The target is a MarR family winged helix-turn-helix transcriptional regulator from Alphaproteobacteria.

Target sequence: MSAHQVLLDNIEATLKDAGVPRLSWYDALLEIDKADAEGIRPFELKERLLLPQYGMSRLLDRMEKAGFIDRQDVEDDGRGQVVRLTHKGRSIRQTMWPVYAEALTRLVEQRVTKDEATELARLLRKITGLKS

Starting minibinder sequence: MWSKETIIEEIRALAELVERIVESGDPEEKRRLRRELEERSDRLQEVVERLLPEEVASAYAAFMVYQTLAVISGRPSLAEYPARRVISLVEASR

All structures and binding effects described here come from computation, not from measurement.

## Binder T68->V

T68, in the binder's helix 3, rests against target L124. Is the predicted effect of T68->V on affinity positive, negative, or null?

Null, so the starting design remains the baseline. Valine is close to threonine in shape and still meets L124, which suggests the hydroxyl adds little here.

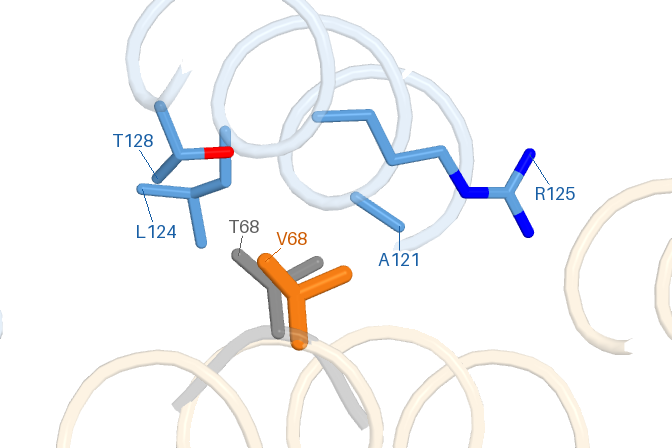
T68->V is shown with the old side chain in gray, the new one in orange, and target A121, L124, R125 and T128 in blue. In every panel, a dashed line is a polar contact in that particular model; only those that persist from model to model count as bonds in the text.

## Binder Q45->L

Q45, in helix 2, hydrogen-bonds to target T118. Does Q45->L sacrifice predicted binding strength?

No, strength is about the same, and the baseline stays. Leucine cannot make that bond and only grazes target T118 and R122. Binder D42 gains a salt bridge to R122, one of several shifts that may offset the loss.

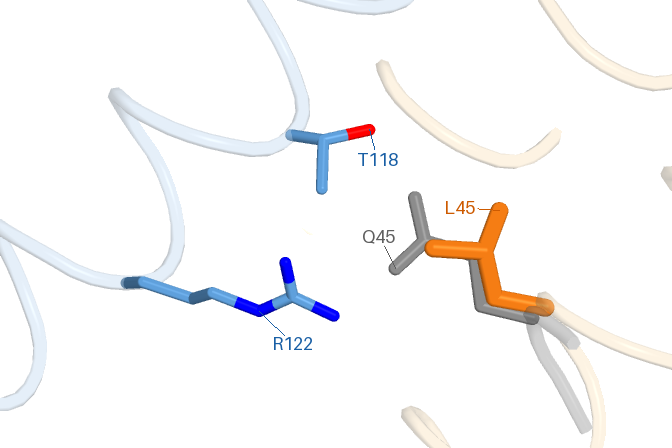
Q45->L is shown beside target T118 and R122.

## Binder R35->S

R35 lies in helix 2 and makes no consistent contact with the target. What is the call on R35->S: keep, cut, or indifferent?

Indifferent; predicted binding is flat, and the mutation is not carried forward. Serine does not engage the target either, so this side chain probably contributes little to the interface.

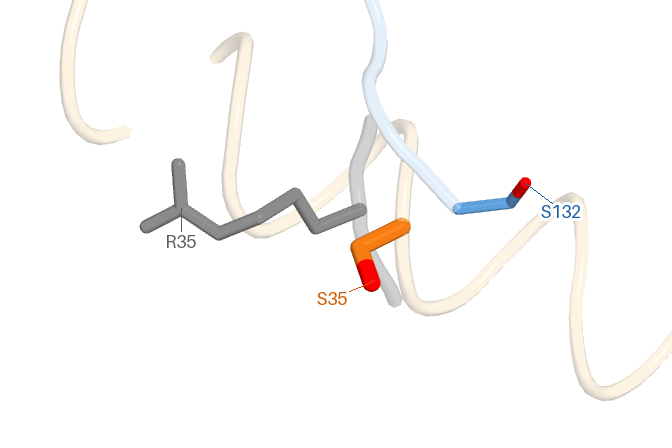
R35->S is shown with target S132.

## Binder Y66->F

Y66, in helix 3, lies against target L104 and V108 and hydrogen-bonds to the L104 backbone. Is the modelled effect of Y66->F on affinity positive, negative, or null?

Null, and the baseline is unchanged. Phenylalanine gives up the hydrogen bond but still touches both residues. The ring's fit against this nonpolar patch seems to matter more than its hydroxyl.

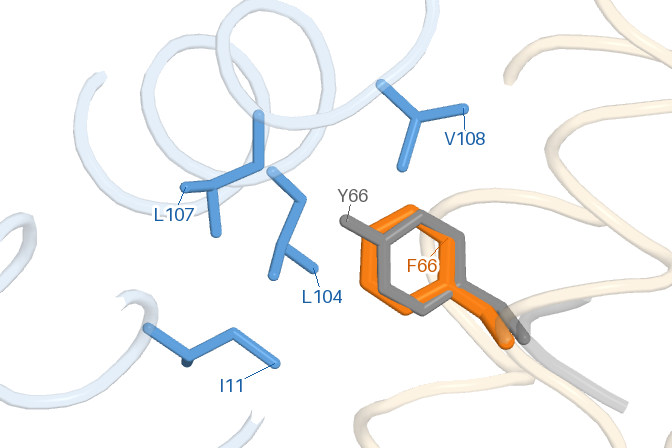
Y66->F is shown among target I11, L104, L107 and V108.

## Binder A62->D

A62, in helix 3, sits against target V108 and E109. Does A62->D cost predicted binding strength?

Yes, a great deal, and the mutation is dropped. No reliable bound arrangement emerges, so the new contacts are unknown. A likely explanation is that aspartate pushes a negative charge into a tight spot between nonpolar V108 and the already negative E109.

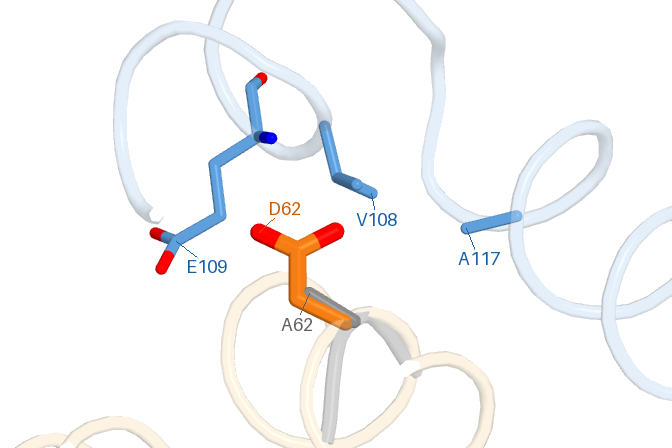
A62->D is overlaid on the baseline's pose, near target V108, E109 and A117.

## Binder R31->Y

R31, in helix 2, touches target L130 and S132 and hydrogen-bonds to the backbone of target K131. Should R31->Y be kept, cut, or met with indifference?

Indifference; computed binding hardly moves, so the baseline stands. Tyrosine lies along L130 and K131 without the hydrogen bond. This loop at the end of the target chain appears to accept either bulky side chain.

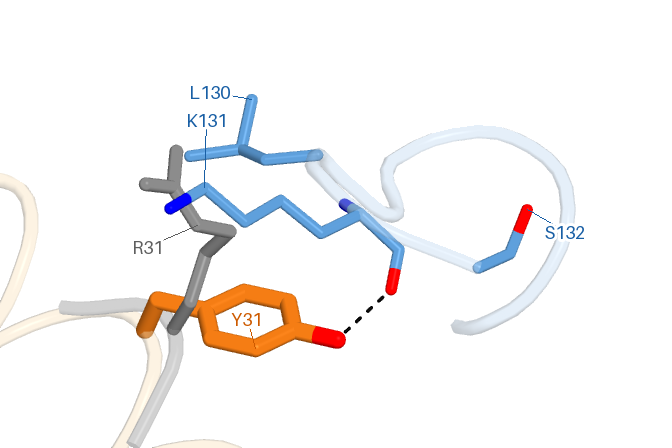
R31->Y is shown beside target L130, K131 and S132.

## Binder E54->Q

E54, in helix 3, leans on target K114. Is the expected effect of E54->Q on affinity positive, negative, or null?

Null, and the baseline keeps its glutamate. Glutamine removes the charge and has no lasting contact with the target, suggesting that the original contact with K114 is dispensable.

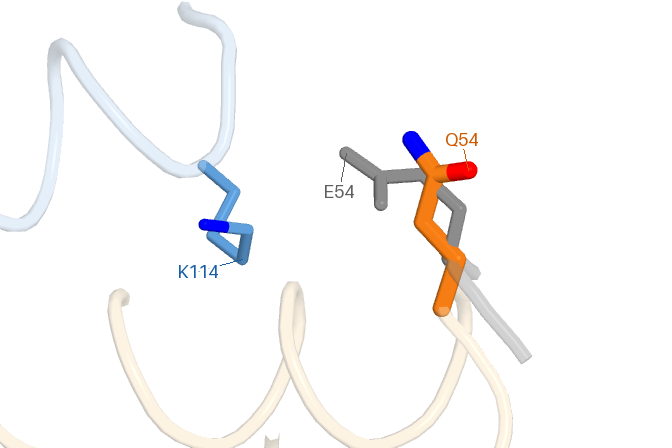
E54->Q is shown with target K114.

## Binder E23->L

E23, in helix 1, only brushes target K34. Does E23->L sacrifice modelled binding strength?

No, strength is preserved without a gain, and the baseline stays. Leucine makes a glancing contact with target R48 instead. Trading one marginal contact for another plausibly changes little.

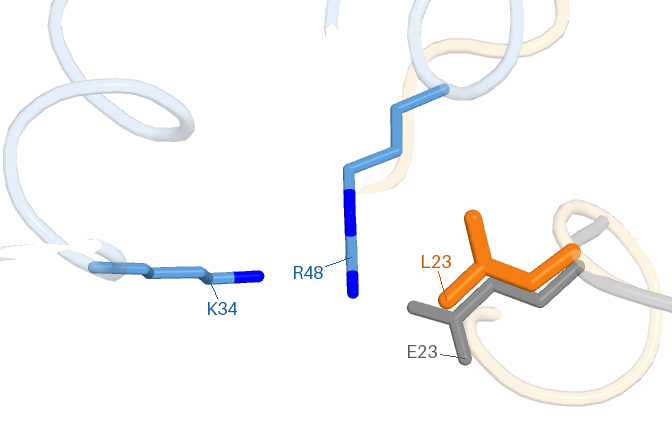
E23->L is shown near target K34 and R48.

## Binder Y81->V

Y81, in helix 4, hydrogen-bonds to target Y26 and presses against Y26, W97, Y100 and L104. What is the call on Y81->V: keep, cut, or indifferent?

Keep; predicted binding improves greatly, and this candidate becomes the baseline. Valine loses the bond to Y26 but touches all the same residues, adds target A101, and forms a hydrogen bond to W97 through its own backbone. In helix 1, binder E23 now forms a salt bridge with target K34, though it also comes near the like charge of target E31.

A smaller side chain reaching more of the target suggests that tyrosine is too bulky for this aromatic pocket and that valine lets the helix settle closer.

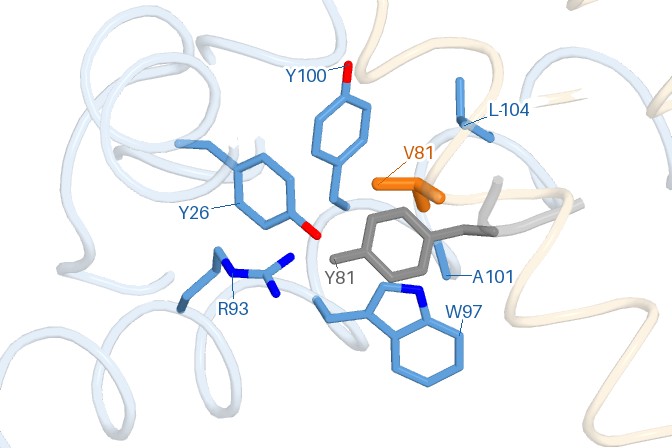
Y81->V is shown among target Y26, R93, W97, Y100, A101 and L104.

## Binder E49->Y

In the baseline, which now carries V81, E49 of helix 2 forms a salt bridge with target K114. Is the predicted effect of E49->Y on affinity positive, negative, or null?

Null, so the mutation is left behind. Tyrosine lies against K114 and hydrogen-bonds to target T118, while binder E54 takes up a salt bridge with K114. The contacts seem to be exchanged at roughly equal value.

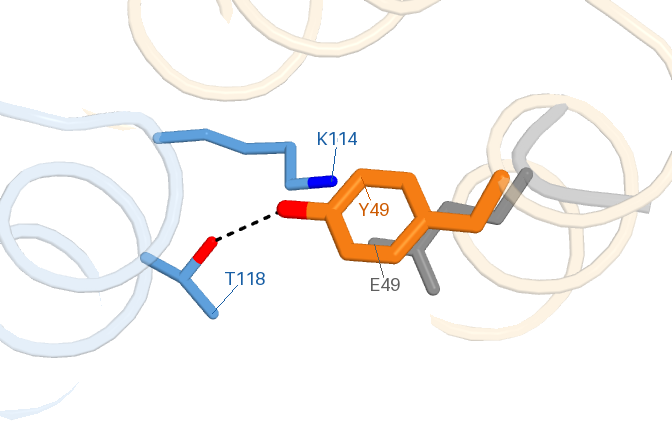
E49->Y is shown beside target K114 and T118.

## Binder E49->K

This mutation reverses the charge of the same glutamate that pairs with target K114. Does E49->K sacrifice computed binding strength?

No, strength holds about level, and the baseline is unchanged. Lysine makes no persistent target contact and can presumably turn away into water. Together with the tyrosine result, this suggests that the salt bridge is optional.

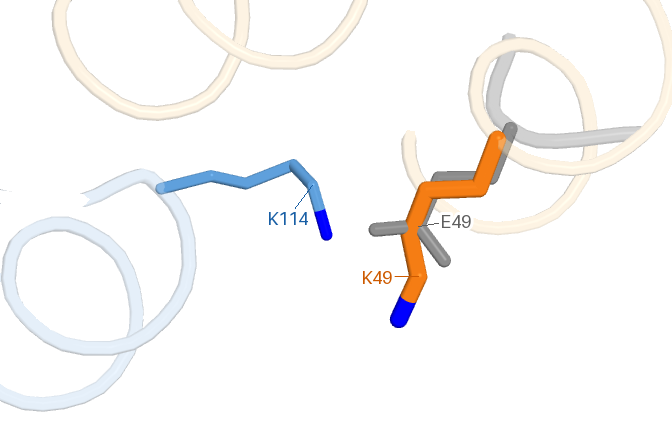
E49->K is shown with target K114.

## Binder E23->Y

In the current baseline, E23 of helix 1 pairs with target K34, touches target R48, and sits close to the negative target E31. Is E23->Y one to keep, one to cut, or a matter of indifference?

Keep; predicted binding improves, and the candidate with both Y23 and V81 becomes the baseline. Tyrosine gives up the salt bridge but hydrogen-bonds to E31 and rests against E31 and R48.

Replacing a repulsion with a hydrogen bond and a broad ring contact probably explains the gain. Leucine brings no benefit here, but it is tested only alongside Y81, so the two substitutions are not directly comparable.

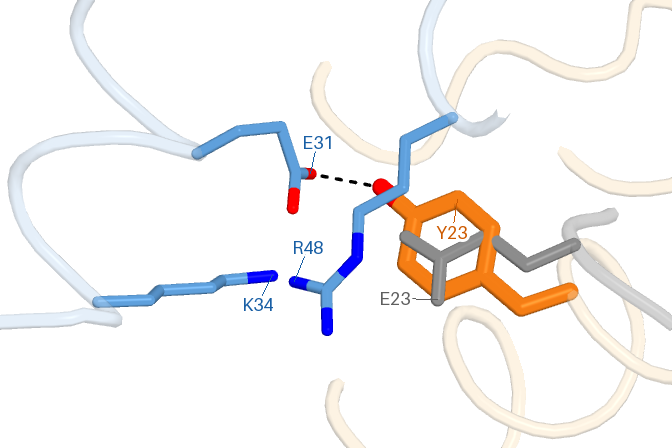
E23->Y is shown among target E31, K34 and R48.

## Binder E80->N

E80, in helix 4, hydrogen-bonds to target Y26, touches L30 and forms a salt bridge with R93. Is the modelled effect of E80->N on affinity positive, negative, or null?

Strongly negative, so the baseline keeps E80. Asparagine retains only the L30 contact, and the neighboring binder V81 loses its backbone hydrogen bond to target W97. Being shorter and uncharged, asparagine apparently cannot link Y26 and R93 as glutamate does.

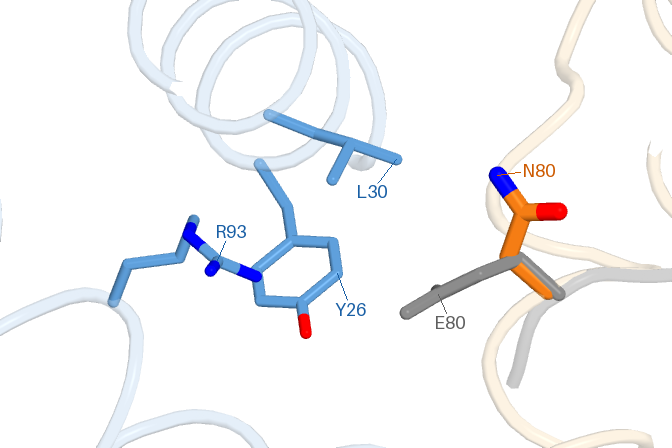
E80->N is shown near target Y26, L30 and R93.

## Binder R75->D

R75, in the loop between helices 3 and 4, lies against target L8, L23 and D27 and forms a salt bridge with D27. Does R75->D sacrifice predicted binding strength?

Yes, severely, and the mutation is discarded. This candidate cannot be placed on the target with confidence. Aspartate would bring a negative charge toward D27, and it probably lacks the length to cover the two leucines.

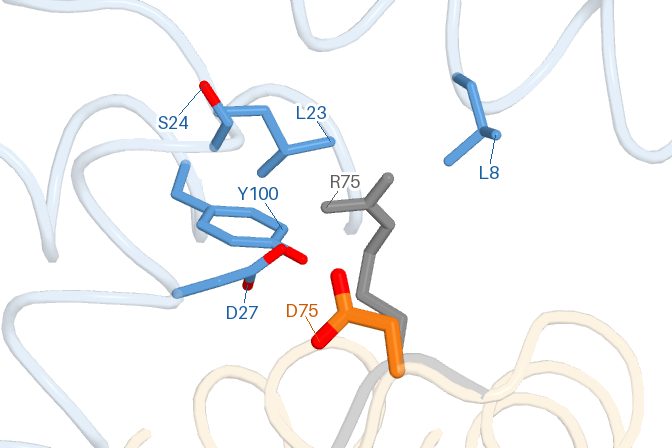
R75->D is overlaid on the baseline's pose, near target L8, L23, S24, D27 and Y100.

## Binder E80->P

This mutation replaces the helix 4 glutamate that contacts target Y26, L30 and R93. What is the call on E80->P: keep, cut, or indifferent?

Cut; computed binding worsens sharply, and the baseline stands. Proline holds none of those contacts, and binder S77 no longer lies against target Y100. Proline may also distort the helix, but asparagine fares badly too, so losing the glutamate's polar bonds is the likely common cause.

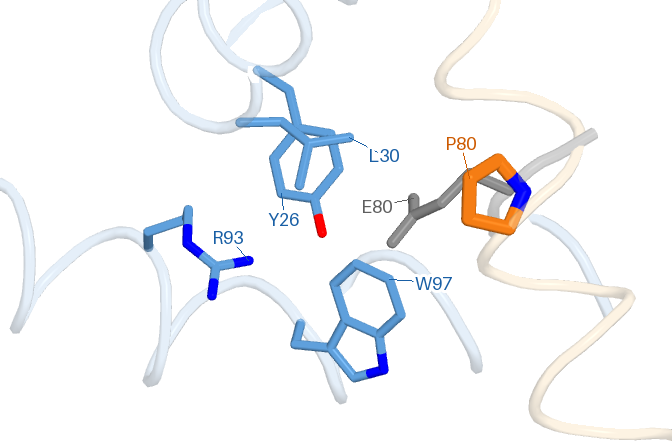
E80->P is shown near target Y26, L30, R93 and W97.

## Binder R75->I

This mutation puts a nonpolar side chain in place of the loop arginine that covers target L8 and L23 and pairs with D27. Is the expected effect of R75->I on affinity positive, negative, or null?

Negative by a wide margin, so the baseline keeps R75. Isoleucine still touches both leucines but loses D27, and binder Y23 loses its hold on target E31. Nonpolar contact alone seems insufficient here. Both replacements at this position point to a need for the positive charge opposite D27.

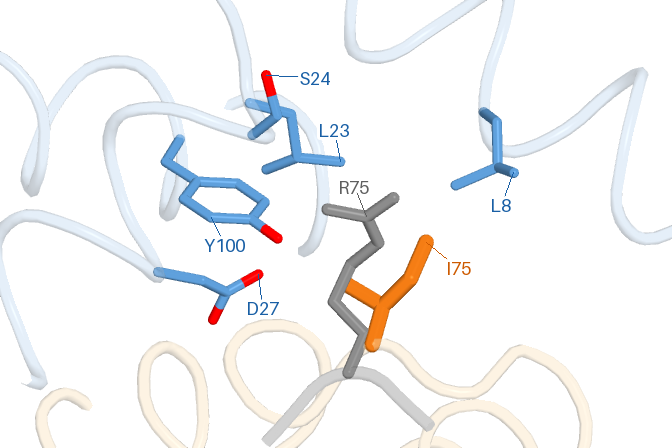
R75->I is shown among target L8, L23, S24, D27 and Y100.

## Binder A61->K

A61, in helix 3, sits against target K114. Does A61->K give up modelled binding strength?

Yes, much of it, and the mutation is rejected. The new lysine still touches K114, but binder Q45 loses its hydrogen bond to target T118, and binder E49 cedes its K114 salt bridge to E54. Those bonds look dispensable individually, so the likelier cause is a long, positive side chain crowding a close approach beside another lysine.

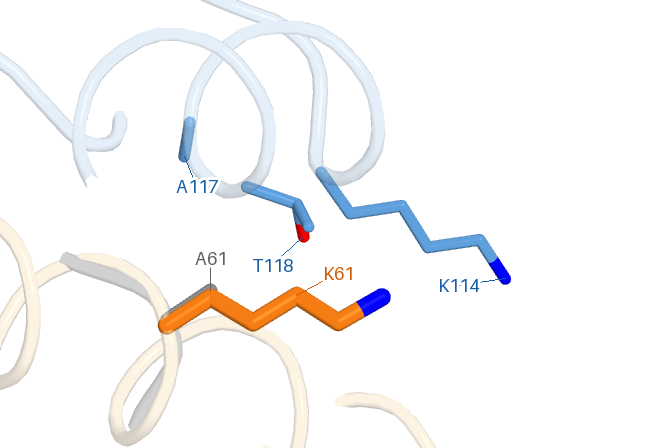
A61->K is shown beside target K114, A117 and T118.

## The resulting design

The best design carries Y81->V and E23->Y. It is predicted to bind far better than the starting design, with a confidently modelled interface.

Final sequence: MWSKETIIEEIRALAELVERIVYSGDPEEKRRLRRELEERSDRLQEVVERLLPEEVASAYAAFMVYQTLAVISGRPSLAEVPARRVISLVEASR

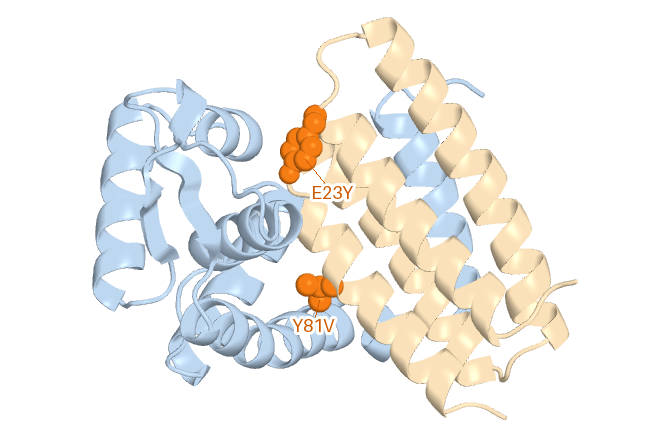
The whole final complex is shown with the target in pale blue, the binder in pale orange, and the side chains that differ from the start as orange spheres.

## What this target wants from a binder

The predictions favor a compact nonpolar side chain at binder position 81, where valine fits among target Y26, W97, Y100, A101 and L104. They favor glutamate at binder 80 to link target Y26 and R93, and arginine at binder 75 to pair with target D27 while covering L8 and L23. With V81 in place, tyrosine at binder 23 is preferred over glutamate opposite target E31 and R48.

Along helix 3, the predictions favor keeping alanine at binder 61 and 62, while either tyrosine or phenylalanine serves at 66, and threonine or valine at 68. Binder positions 31, 35, 45, 49 and 54 tolerate the mutations tried, with no predicted gain.

The changes to avoid, by these predictions, are larger charged side chains at 61 or 62, especially next to a like charge on the target, and replacements that remove the salt bridges made by binder R75 and E80.